Target, a DUF2750 domain-containing protein from Pseudomonas: MNQKKLSGVAALSDTERAEYFVRKVADFEELWGGFENGWLQLEDKDNKKIIPFWPEEIFVQNYINENKVNASPRRIEISHFLEKWIPGMTKDDVKVLIFPIKESQGVLVTPNELADQLKEELEQYE

Starting nanobody, numbered sequentially along its chain: QVQLQESGGGLVQAGGSLRLSCAASGNTSSIGRMGWYRQAPGKEREFVAAIGRRGRTRYADSVKGRFTISRDNAKNTVYLQMNSLKPEDTAVYYCASIFLGYWGQGTQVTVSS

Modelled complex:
Amino acid sequence: MNQKKLSGVAALSDTERAEYFVRKVADFEELWGGFENGWLQLEDKDNKKIIPFWPEEIFVQNYINENKVNASPRRIEISHFLEKWIPGMTKDDVKVLIFPIKESQGVLVTPNELADQLKEELEQYE
Amino acid sequence: QVQLQESGGGLVQAGGSLRLSCAASGNTSSIGRMGWYRQAPGKEREFVAAIGRRGRTRYADSVKGRFTISRDNAKNTVYLQMNSLKPEDTAVYYCASIFLGYWGQGTQVTVSS
Repeated sequence: MNQKKLSGVAALSDTERAEYFVRKVADFEELWGGFENGWLQLEDKDNKKIIPFWPEEIFVQNYINENKVNASPRRIEISHFLEKWIPGMTKDDVKVLIFPIKESQGVLVTPNELADQLKEELEQYE
Repeated sequence: QVQLQESGGGLVQAGGSLRLSCAASGNTSSIGRMGWYRQAPGKEREFVAAIGRRGRTRYADSVKGRFTISRDNAKNTVYLQMNSLKPEDTAVYYCASIFLGYWGQGTQVTVSS
């Protein structure tokens, strides 16, 4: 099962993985990051902070393993993400990287762009 | 493949209560958010309530305070407790696996004045 999931994700484009991410996070009401004495973060060419997120534990664990990162998967509840993370990242000019994998870099968005997509996904069935 | 089956509908007088059940079978580990929807004759289907895997609930304004959605993950069953029923609650009630797009056949609820 885990290998099929990893292989299936590798076949998706960055955009398709971002769509998968939004649906899964809205559906399961959680998302994942890497944590060790602070949340896993990256920088762009201008030293702007970027925080990557994944829809499920298996994917963040795979990223950590493949990139030899000193971190462990940690879950973030969706309402806490929307209420605390989005405003904080916005204040600090932090970008979000949706679902990076070995095969592809993922989608870079602003915190508010991701928040809008998640809210729209949650509301489209109401 | 997920199959959903509603039960518990019926005829009740205004002010009364009913409890609907939605039993899921098949690949139930793939189920996340579950919801109840309703459709009255001549009207569009409308959202009633939803519940996530971890128990977070949401309600349409028209039912807040009167209806309670709950779930028992061990039984793969979602419930809708409907109290203080009104004639405008008369509808066919559908259970859904919201993000997977699976629907039950519906159960009739009729509230008489």

Structures and outcomes are computed, not measured: each binding change reflects how a structure prediction model scores that mutant's interface.

## Ile98Lys

What happens when Ile98Lys puts a charge into the binder's CDR3 loop?

Prediction: By the model, the mutant is less likely to bind than the starting design, which remains the reference, the best design so far. Ile98 rests against the target's Tyr125, whereas the mutant cannot be placed reliably on the target. A flexible, charged lysine is probably a poorer partner for that aromatic ring than a branched hydrocarbon.

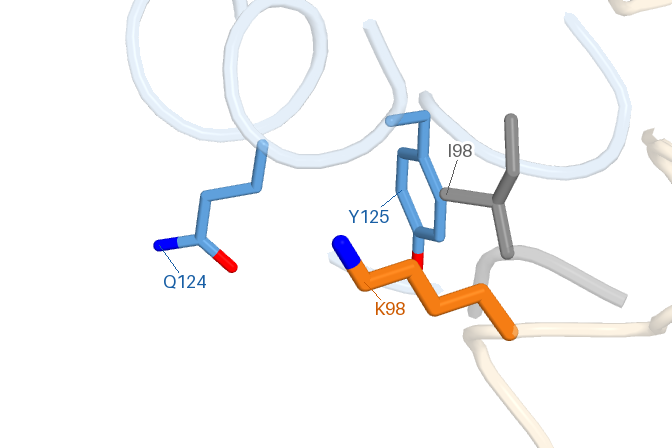
Ile98Lys near Gln124 and Tyr125, with the old side chain in gray, the new one in orange and the target's residues in blue. The close-ups each come from a single predicted structure, whose polar contacts are dashed; only those that persist from model to model count as bonds in the text.

## Gly32Ser

How does the binder respond to Gly32Ser, which adds a small side chain in CDR1?

Prediction: The mutant is inferior by the score and is dropped. Gly32 just grazes Asp27 and Phe28 at the end of a target helix, and with serine the model finds no dependable arrangement. The site may have little room, or the loop may need a backbone shape that glycine adopts easily.

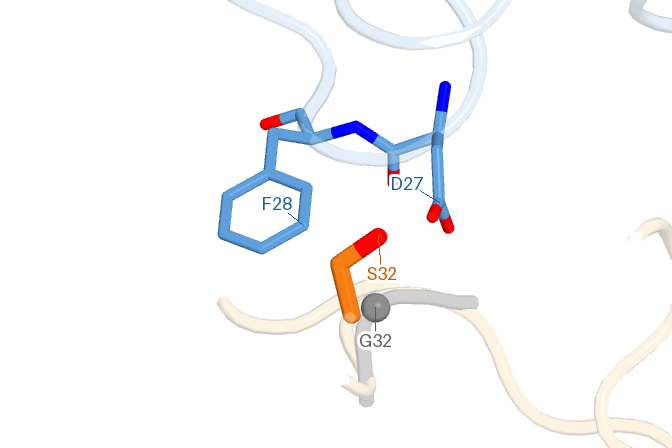
Gly32Ser, overlaid on the reference pose, beside target Asp27 and Phe28.

## Gly32Asp and Arg53Thr

What comes of pairing Gly32Asp with Arg53Thr in the binder's CDR2?

Prediction: Binding is less likely, by the model, and the reference stands. Gly32 and Arg53 both meet the target's Phe28, but the mutant's position is uncertain. Aspartate could repel the target's Asp27, and threonine could cover the ring less well, though the two effects cannot be separated here.

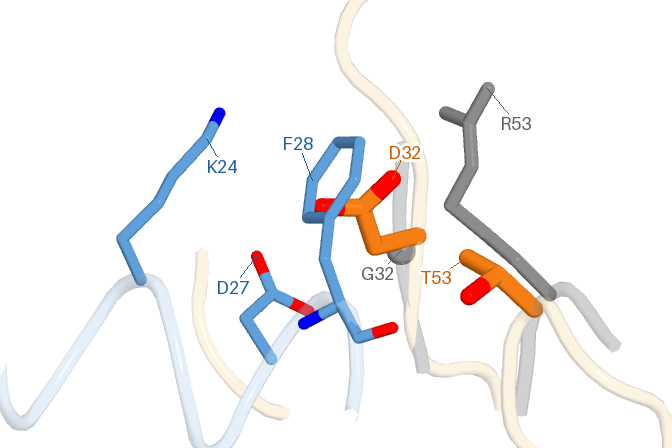
Gly32Asp and Arg53Thr, overlaid on the reference pose, with target Lys24, Asp27 and Phe28.

## Arg54Lys

What does Arg54Lys, an exchange of one positive residue for another in the binder's CDR2, do?

Prediction: It gives an inferior mutant by the score, so arginine stays. Arg54 forms a salt bridge with the target's Glu30 while lying against the like-charged target Arg75. No reliable complex emerges with lysine. Charge alone seems insufficient, and arginine's reach and flat, hydrogen-bonding tip may matter too.

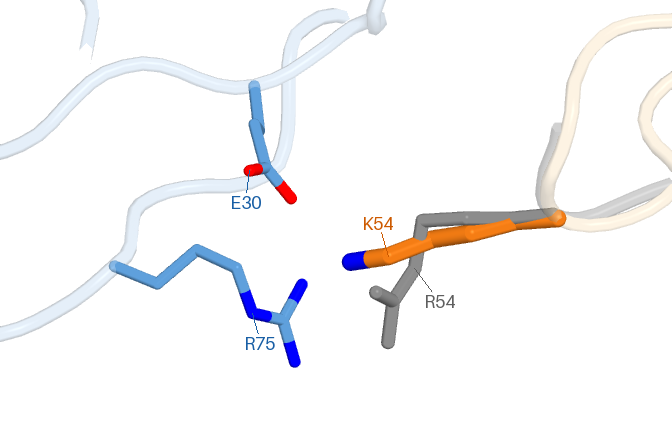
Arg54Lys, superimposed on the reference pose, near target Glu30 and Arg75.

## Ser30Glu

How does Ser30Glu, a new negative charge in the binder's CDR1, fare?

Prediction: This mutant is more likely to bind, by the model, and becomes the reference. Ser30 only brushes the target's Phe28, while Glu30 also makes slight contact with target Lys24 and Asp27. Attraction to Lys24 is a plausible reason for the gain, although no salt bridge is modelled.

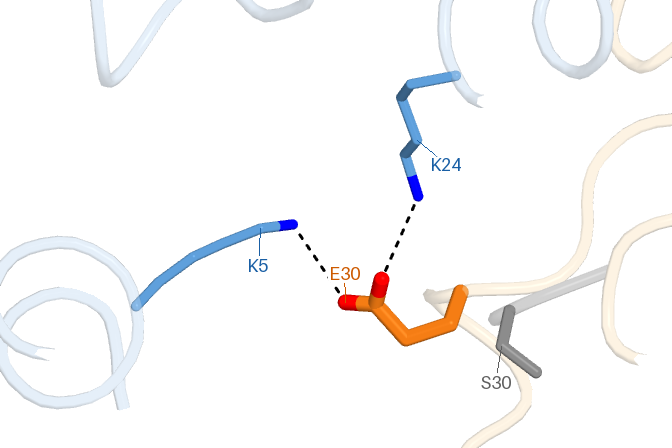
Ser30Glu shown with target Lys5 and Lys24.

## Arg58Asn

What follows when Arg58Asn puts a shorter, neutral side chain in the binder's CDR2?

Prediction: By the score the mutant is superior, and Asn58 joins Glu30 in the reference. A salt bridge to the target's Glu126 gives way to a hydrogen bond with the same residue. Elsewhere, binder Arg33 loses its backbone-to-backbone hydrogen bond with target Asp27. The contacts do not readily explain the gain, but since Glu126 already pairs with Arg33, a compact neutral partner may be enough.

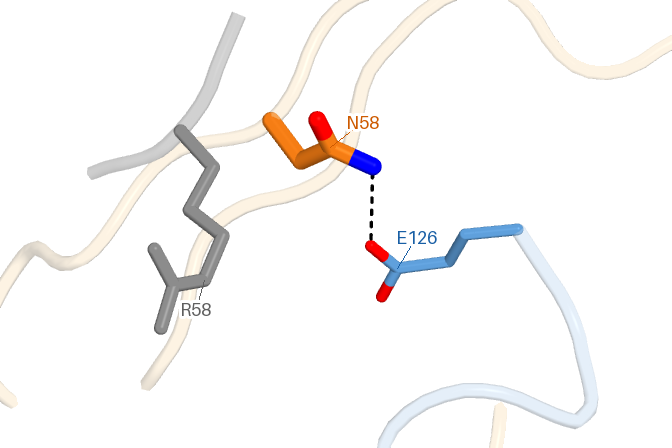
Arg58Asn next to target Glu126.

## Gly32Glu and Arg54Thr

How does a binder carrying both Gly32Glu and Arg54Thr compare with the reference?

Prediction: The model rates it far less likely to bind, and neither mutation is kept. With no trustworthy placement, the causes must be inferred. Threonine cannot reproduce Arg54's salt bridge to target Glu30, and glutamate would bring bulk and negative charge to where glycine skims target Asp27. Either or both could be responsible.

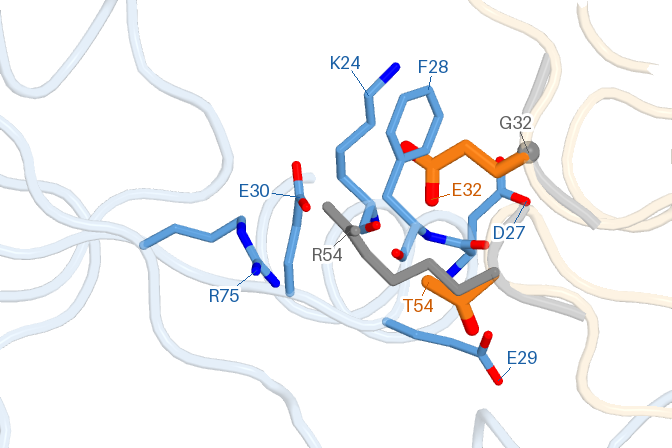
Gly32Glu and Arg54Thr, overlaid on the reference pose, among target residues including Asp27, Phe28, Glu30 and Arg75.

## Arg53Pro and Phe99His

What is the effect of Arg53Pro together with Phe99His in the binder's CDR3?

Prediction: The mutant is about as likely to bind, by the model, and the reference is unchanged. Proline lies against the target's Phe28, as arginine does. His99 keeps phenylalanine's contacts with target Ala26, Asp27, Glu121 and Tyr125, adding a hydrogen bond to Glu121 and a backbone hydrogen bond to target Arg23. Binder Arg33 also regains its backbone-to-backbone bond with Asp27. Both mutations may be neutral, or a gain from one may offset a cost from the other.

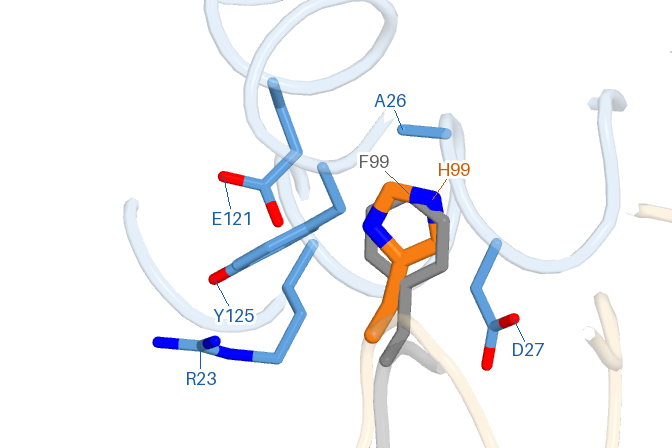
Phe99His among target Arg23, Ala26, Asp27, Glu121 and Tyr125.

## Arg54His and Arg56Asn

What if Arg54His and Arg56Asn replace two of the binder's CDR2 arginines?

Prediction: The result is inferior by the score and is set aside. His54 makes a hydrogen bond to target Glu30 in place of a salt bridge, and Asn56 scarcely reaches target Glu29, which Arg56 engages in another salt bridge. These adjacent acids appear to favor long, positive partners, though each mutation's share of the loss is unknown.

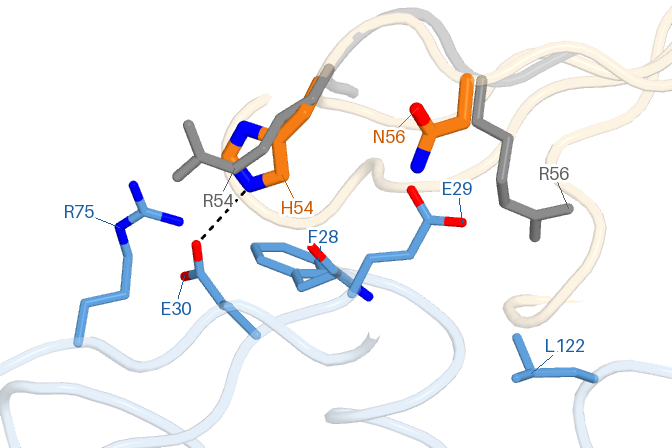
Arg54His and Arg56Asn with target Phe28, Glu29, Glu30, Arg75 and Leu122.

## Arg33Ser and Phe99Tyr

Where do Arg33Ser in CDR1 and Phe99Tyr in CDR3 leave the binder?

Prediction: It is much less likely to bind, by the model, so both are discarded. Arg33 forms salt bridges with target Glu29 and Glu126, linking two distant stretches of sequence, which serine cannot do. Tyrosine's hydroxyl might also crowd Phe99's site among target Ala26, Asp27, Glu121 and Tyr125. The mutant complex is too uncertain to confirm either idea.

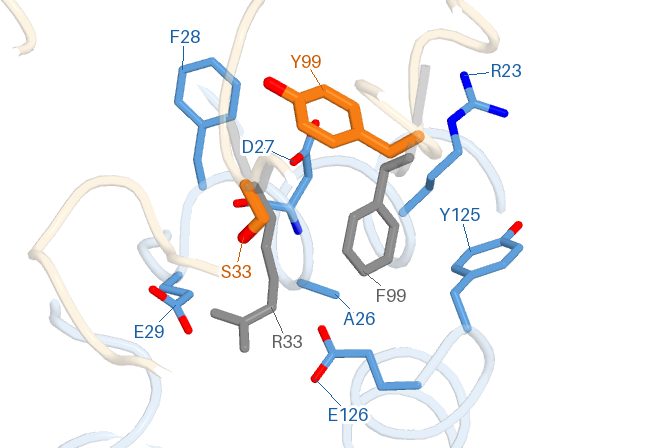
Arg33Ser and Phe99Tyr, superimposed on the reference pose, with target residues including Ala26, Asp27, Glu29, Tyr125 and Glu126.

## Arg56Gln

How does the single mutation Arg56Gln affect the binder?

Prediction: By the score the mutant is far inferior, and Arg56 is retained. The salt bridge to target Glu29 dwindles to a glancing contact, as it does with asparagine, suggesting that this charge pair matters. The contacts do not explain why the drop is larger than for Arg54His with Arg56Asn.

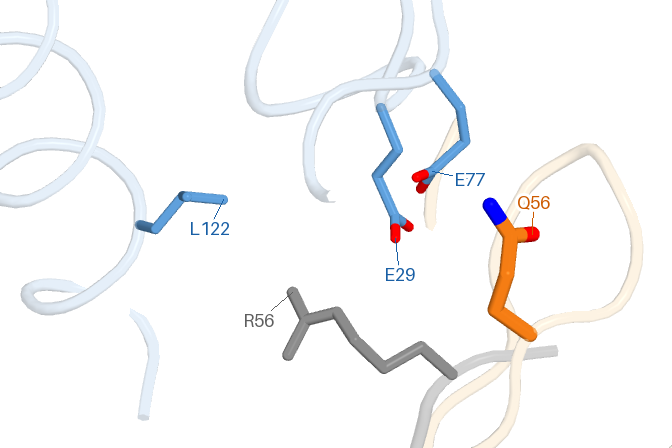
Arg56Gln near target Glu29, Glu77 and Leu122.

## Arg53Gly

What does the model make of Arg53Gly in the binder's CDR2?

Prediction: It finds binding far less likely, and the reference holds. Glycine has no side chain to lay against the target's Phe28, and no convincing complex is found. Because the proline mutant keeps that contact without a charge, the loss probably comes from missing packing or a looser loop.

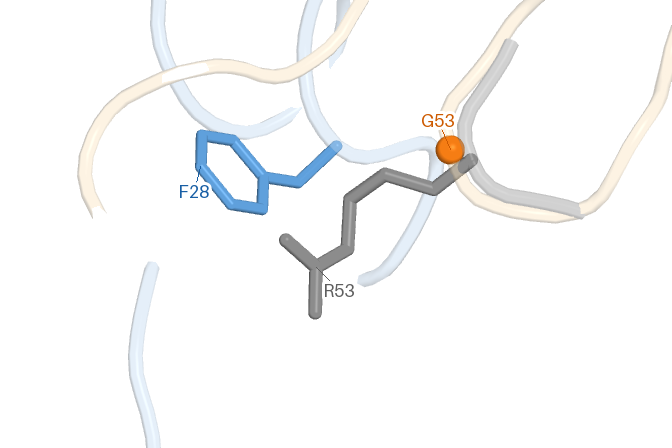
Arg53Gly beside target Phe28.

## Gly32Ser and Arg53Asp

How does the binder do with Gly32Ser and Arg53Asp combined?

Prediction: The pair is inferior by a wide margin on the score and is not carried forward. Both original residues border the target's Phe28, and the new contacts cannot be assigned with confidence. Gly32Ser alone is unfavorable in the starting design, and Asp53 may add a penalty by bringing negative charge toward the acids flanking Phe28.

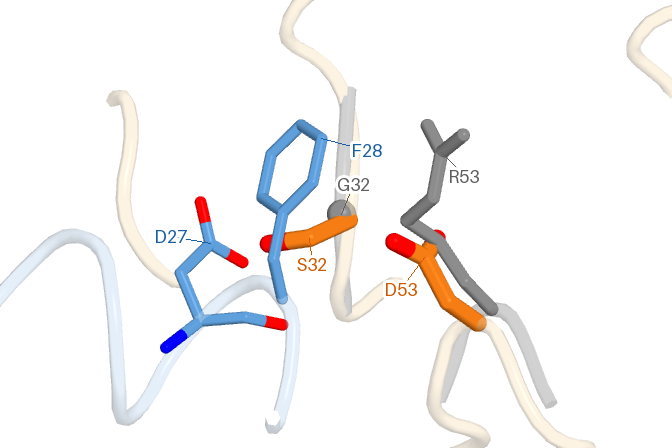
Gly32Ser and Arg53Asp, overlaid on the reference pose, with target Asp27 and Phe28.

## Gly32Ile

What about Gly32Ile, which gives this binder position a hydrophobic side chain?

Prediction: By the model, the mutant is much less likely to bind, so glycine stays. In place of glycine's light contact with target Asp27 and Phe28, there is no well-defined fit. Small polar and larger nonpolar side chains both lose ground here, which points to a limit on space or backbone shape.

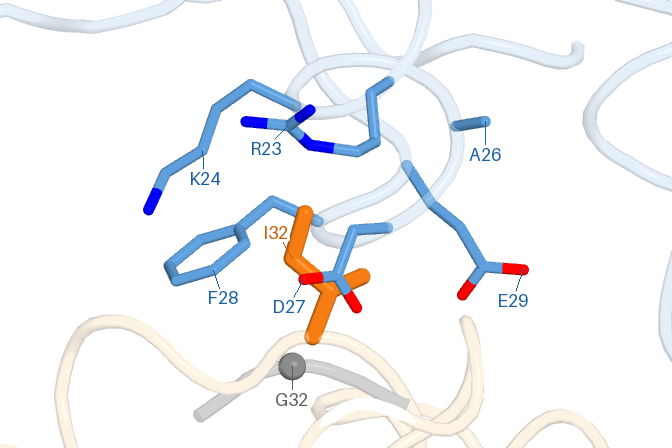
Gly32Ile with target residues including Lys24, Asp27, Phe28 and Glu29.

## Ile31Leu and Phe99His

What results when Ile31Leu in the binder's CDR1 accompanies Phe99His?

Prediction: The mutant is superior by the score, and both mutations enter the reference. Leu31, like isoleucine, only grazes the target's Phe28. His99 preserves the packing against target Ala26, Asp27, Glu121 and Tyr125 and adds a hydrogen bond to Glu121, while binder Arg33 recovers its backbone-to-backbone bond with Asp27.

A ring that can donate a hydrogen bond plausibly suits this partly acidic site. However, both bonds also appear when Phe99His is paired with Arg53Pro, with no net gain, so neither of the present mutations can take the credit alone.

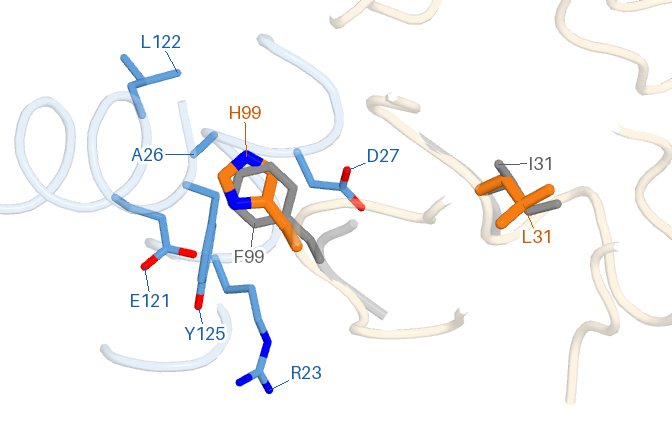
Ile31Leu and Phe99His with target Arg23, Ala26, Asp27, Glu121, Leu122 and Tyr125.

## Arg53His and Ile98Leu

How do Arg53His and Ile98Leu change the binder's prospects?

Prediction: Binding becomes far less likely, by the model, and the reference keeps Arg53 and Ile98. These residues lean on the target's Phe28 and Tyr125, respectively, and the mutant has no reliable placement. Histidine and leucine can both pack against rings in principle, so precise shape may matter at one or both sites.

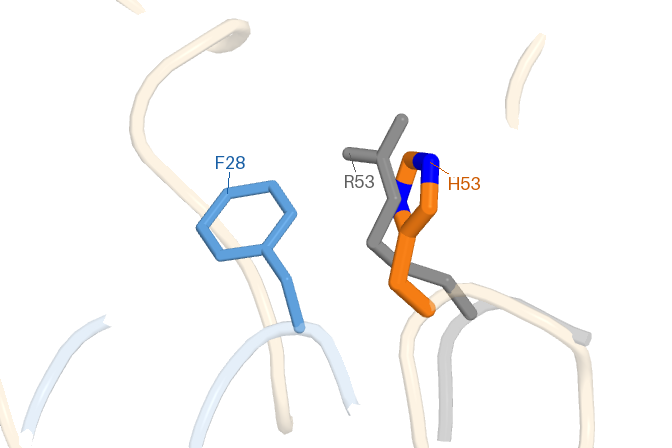
Arg53His next to target Phe28.

## Ala50Leu

What happens when Ala50Leu enlarges a side chain in the binder's CDR2?

Prediction: The score marks this mutant as inferior, and alanine remains. Leucine sits against target Glu126, as alanine does, but binder Arg33 changes its contacts. It gains packing against target Asp27 and Glu29 and a hydrogen bond to the backbone of target Leu122, while losing its salt bridge to Glu29. The added bulk seems to push Arg33 out of a more valuable interaction.

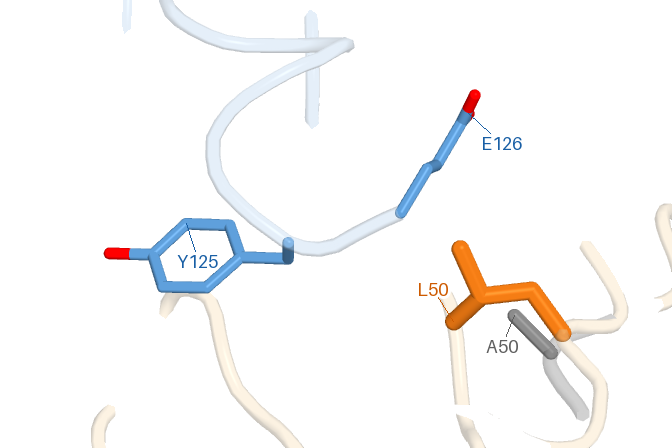
Ala50Leu near target Tyr125 and Glu126.

## What does this target want from a binder?

The best design overall carries Ser30Glu, Ile31Leu, Arg58Asn and Phe99His. By the model, it is far more likely to bind than the starting nanobody, and its interface is predicted with confidence.

Its sequence: QVQLQESGGGLVQAGGSLRLSCAASGNTSELGRMGWYRQAPGKEREFVAAIGRRGRTNYADSVKGRFTISRDNAKNTVYLQMNSLKPEDTAVYYCASIHLGYWGQGTQVTVSS

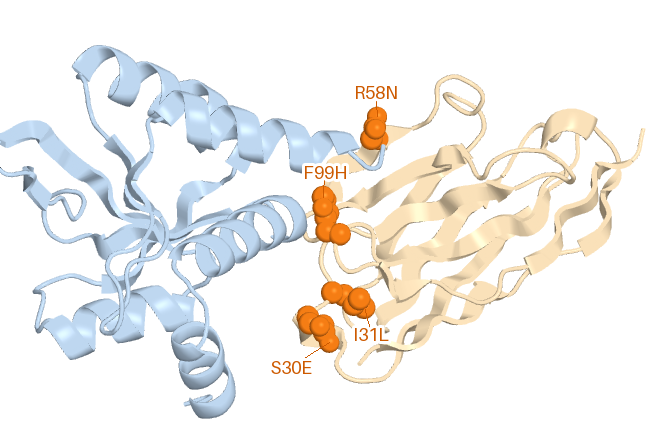
The whole final complex, with the target in pale blue, the binder in pale orange and the side chains that differ from the start as orange spheres.

The predictions favor arginines facing the target's acids: binder Arg33 for Glu29 and Glu126, Arg54 for Glu30, and Arg56 for Glu29. Positive charge is not preferred everywhere, since binder position 58 does better with a neutral hydrogen-bond partner for Glu126, and position 30 with a glutamate near target Lys24.

They also favor covering the target's aromatic rings. Phe28 calls for a side chain that packs against it from binder position 53, such as arginine or possibly proline, and Tyr125 is served by the binder's branched Ile98. Binder position 99 suits a ring, with histidine bonding to target Glu121 and scoring best alongside binder Leu31. The binder's framework residues Tyr37 and Phe47 contact the target's last two residues, but no mutant tests them.

The predictions argue against a side chain at binder position 32, extra bulk at 50, glycine at 53, lysine at 98, and giving up the arginine salt bridges at 33, 54 or 56, even through a change as mild as Arg54Lys.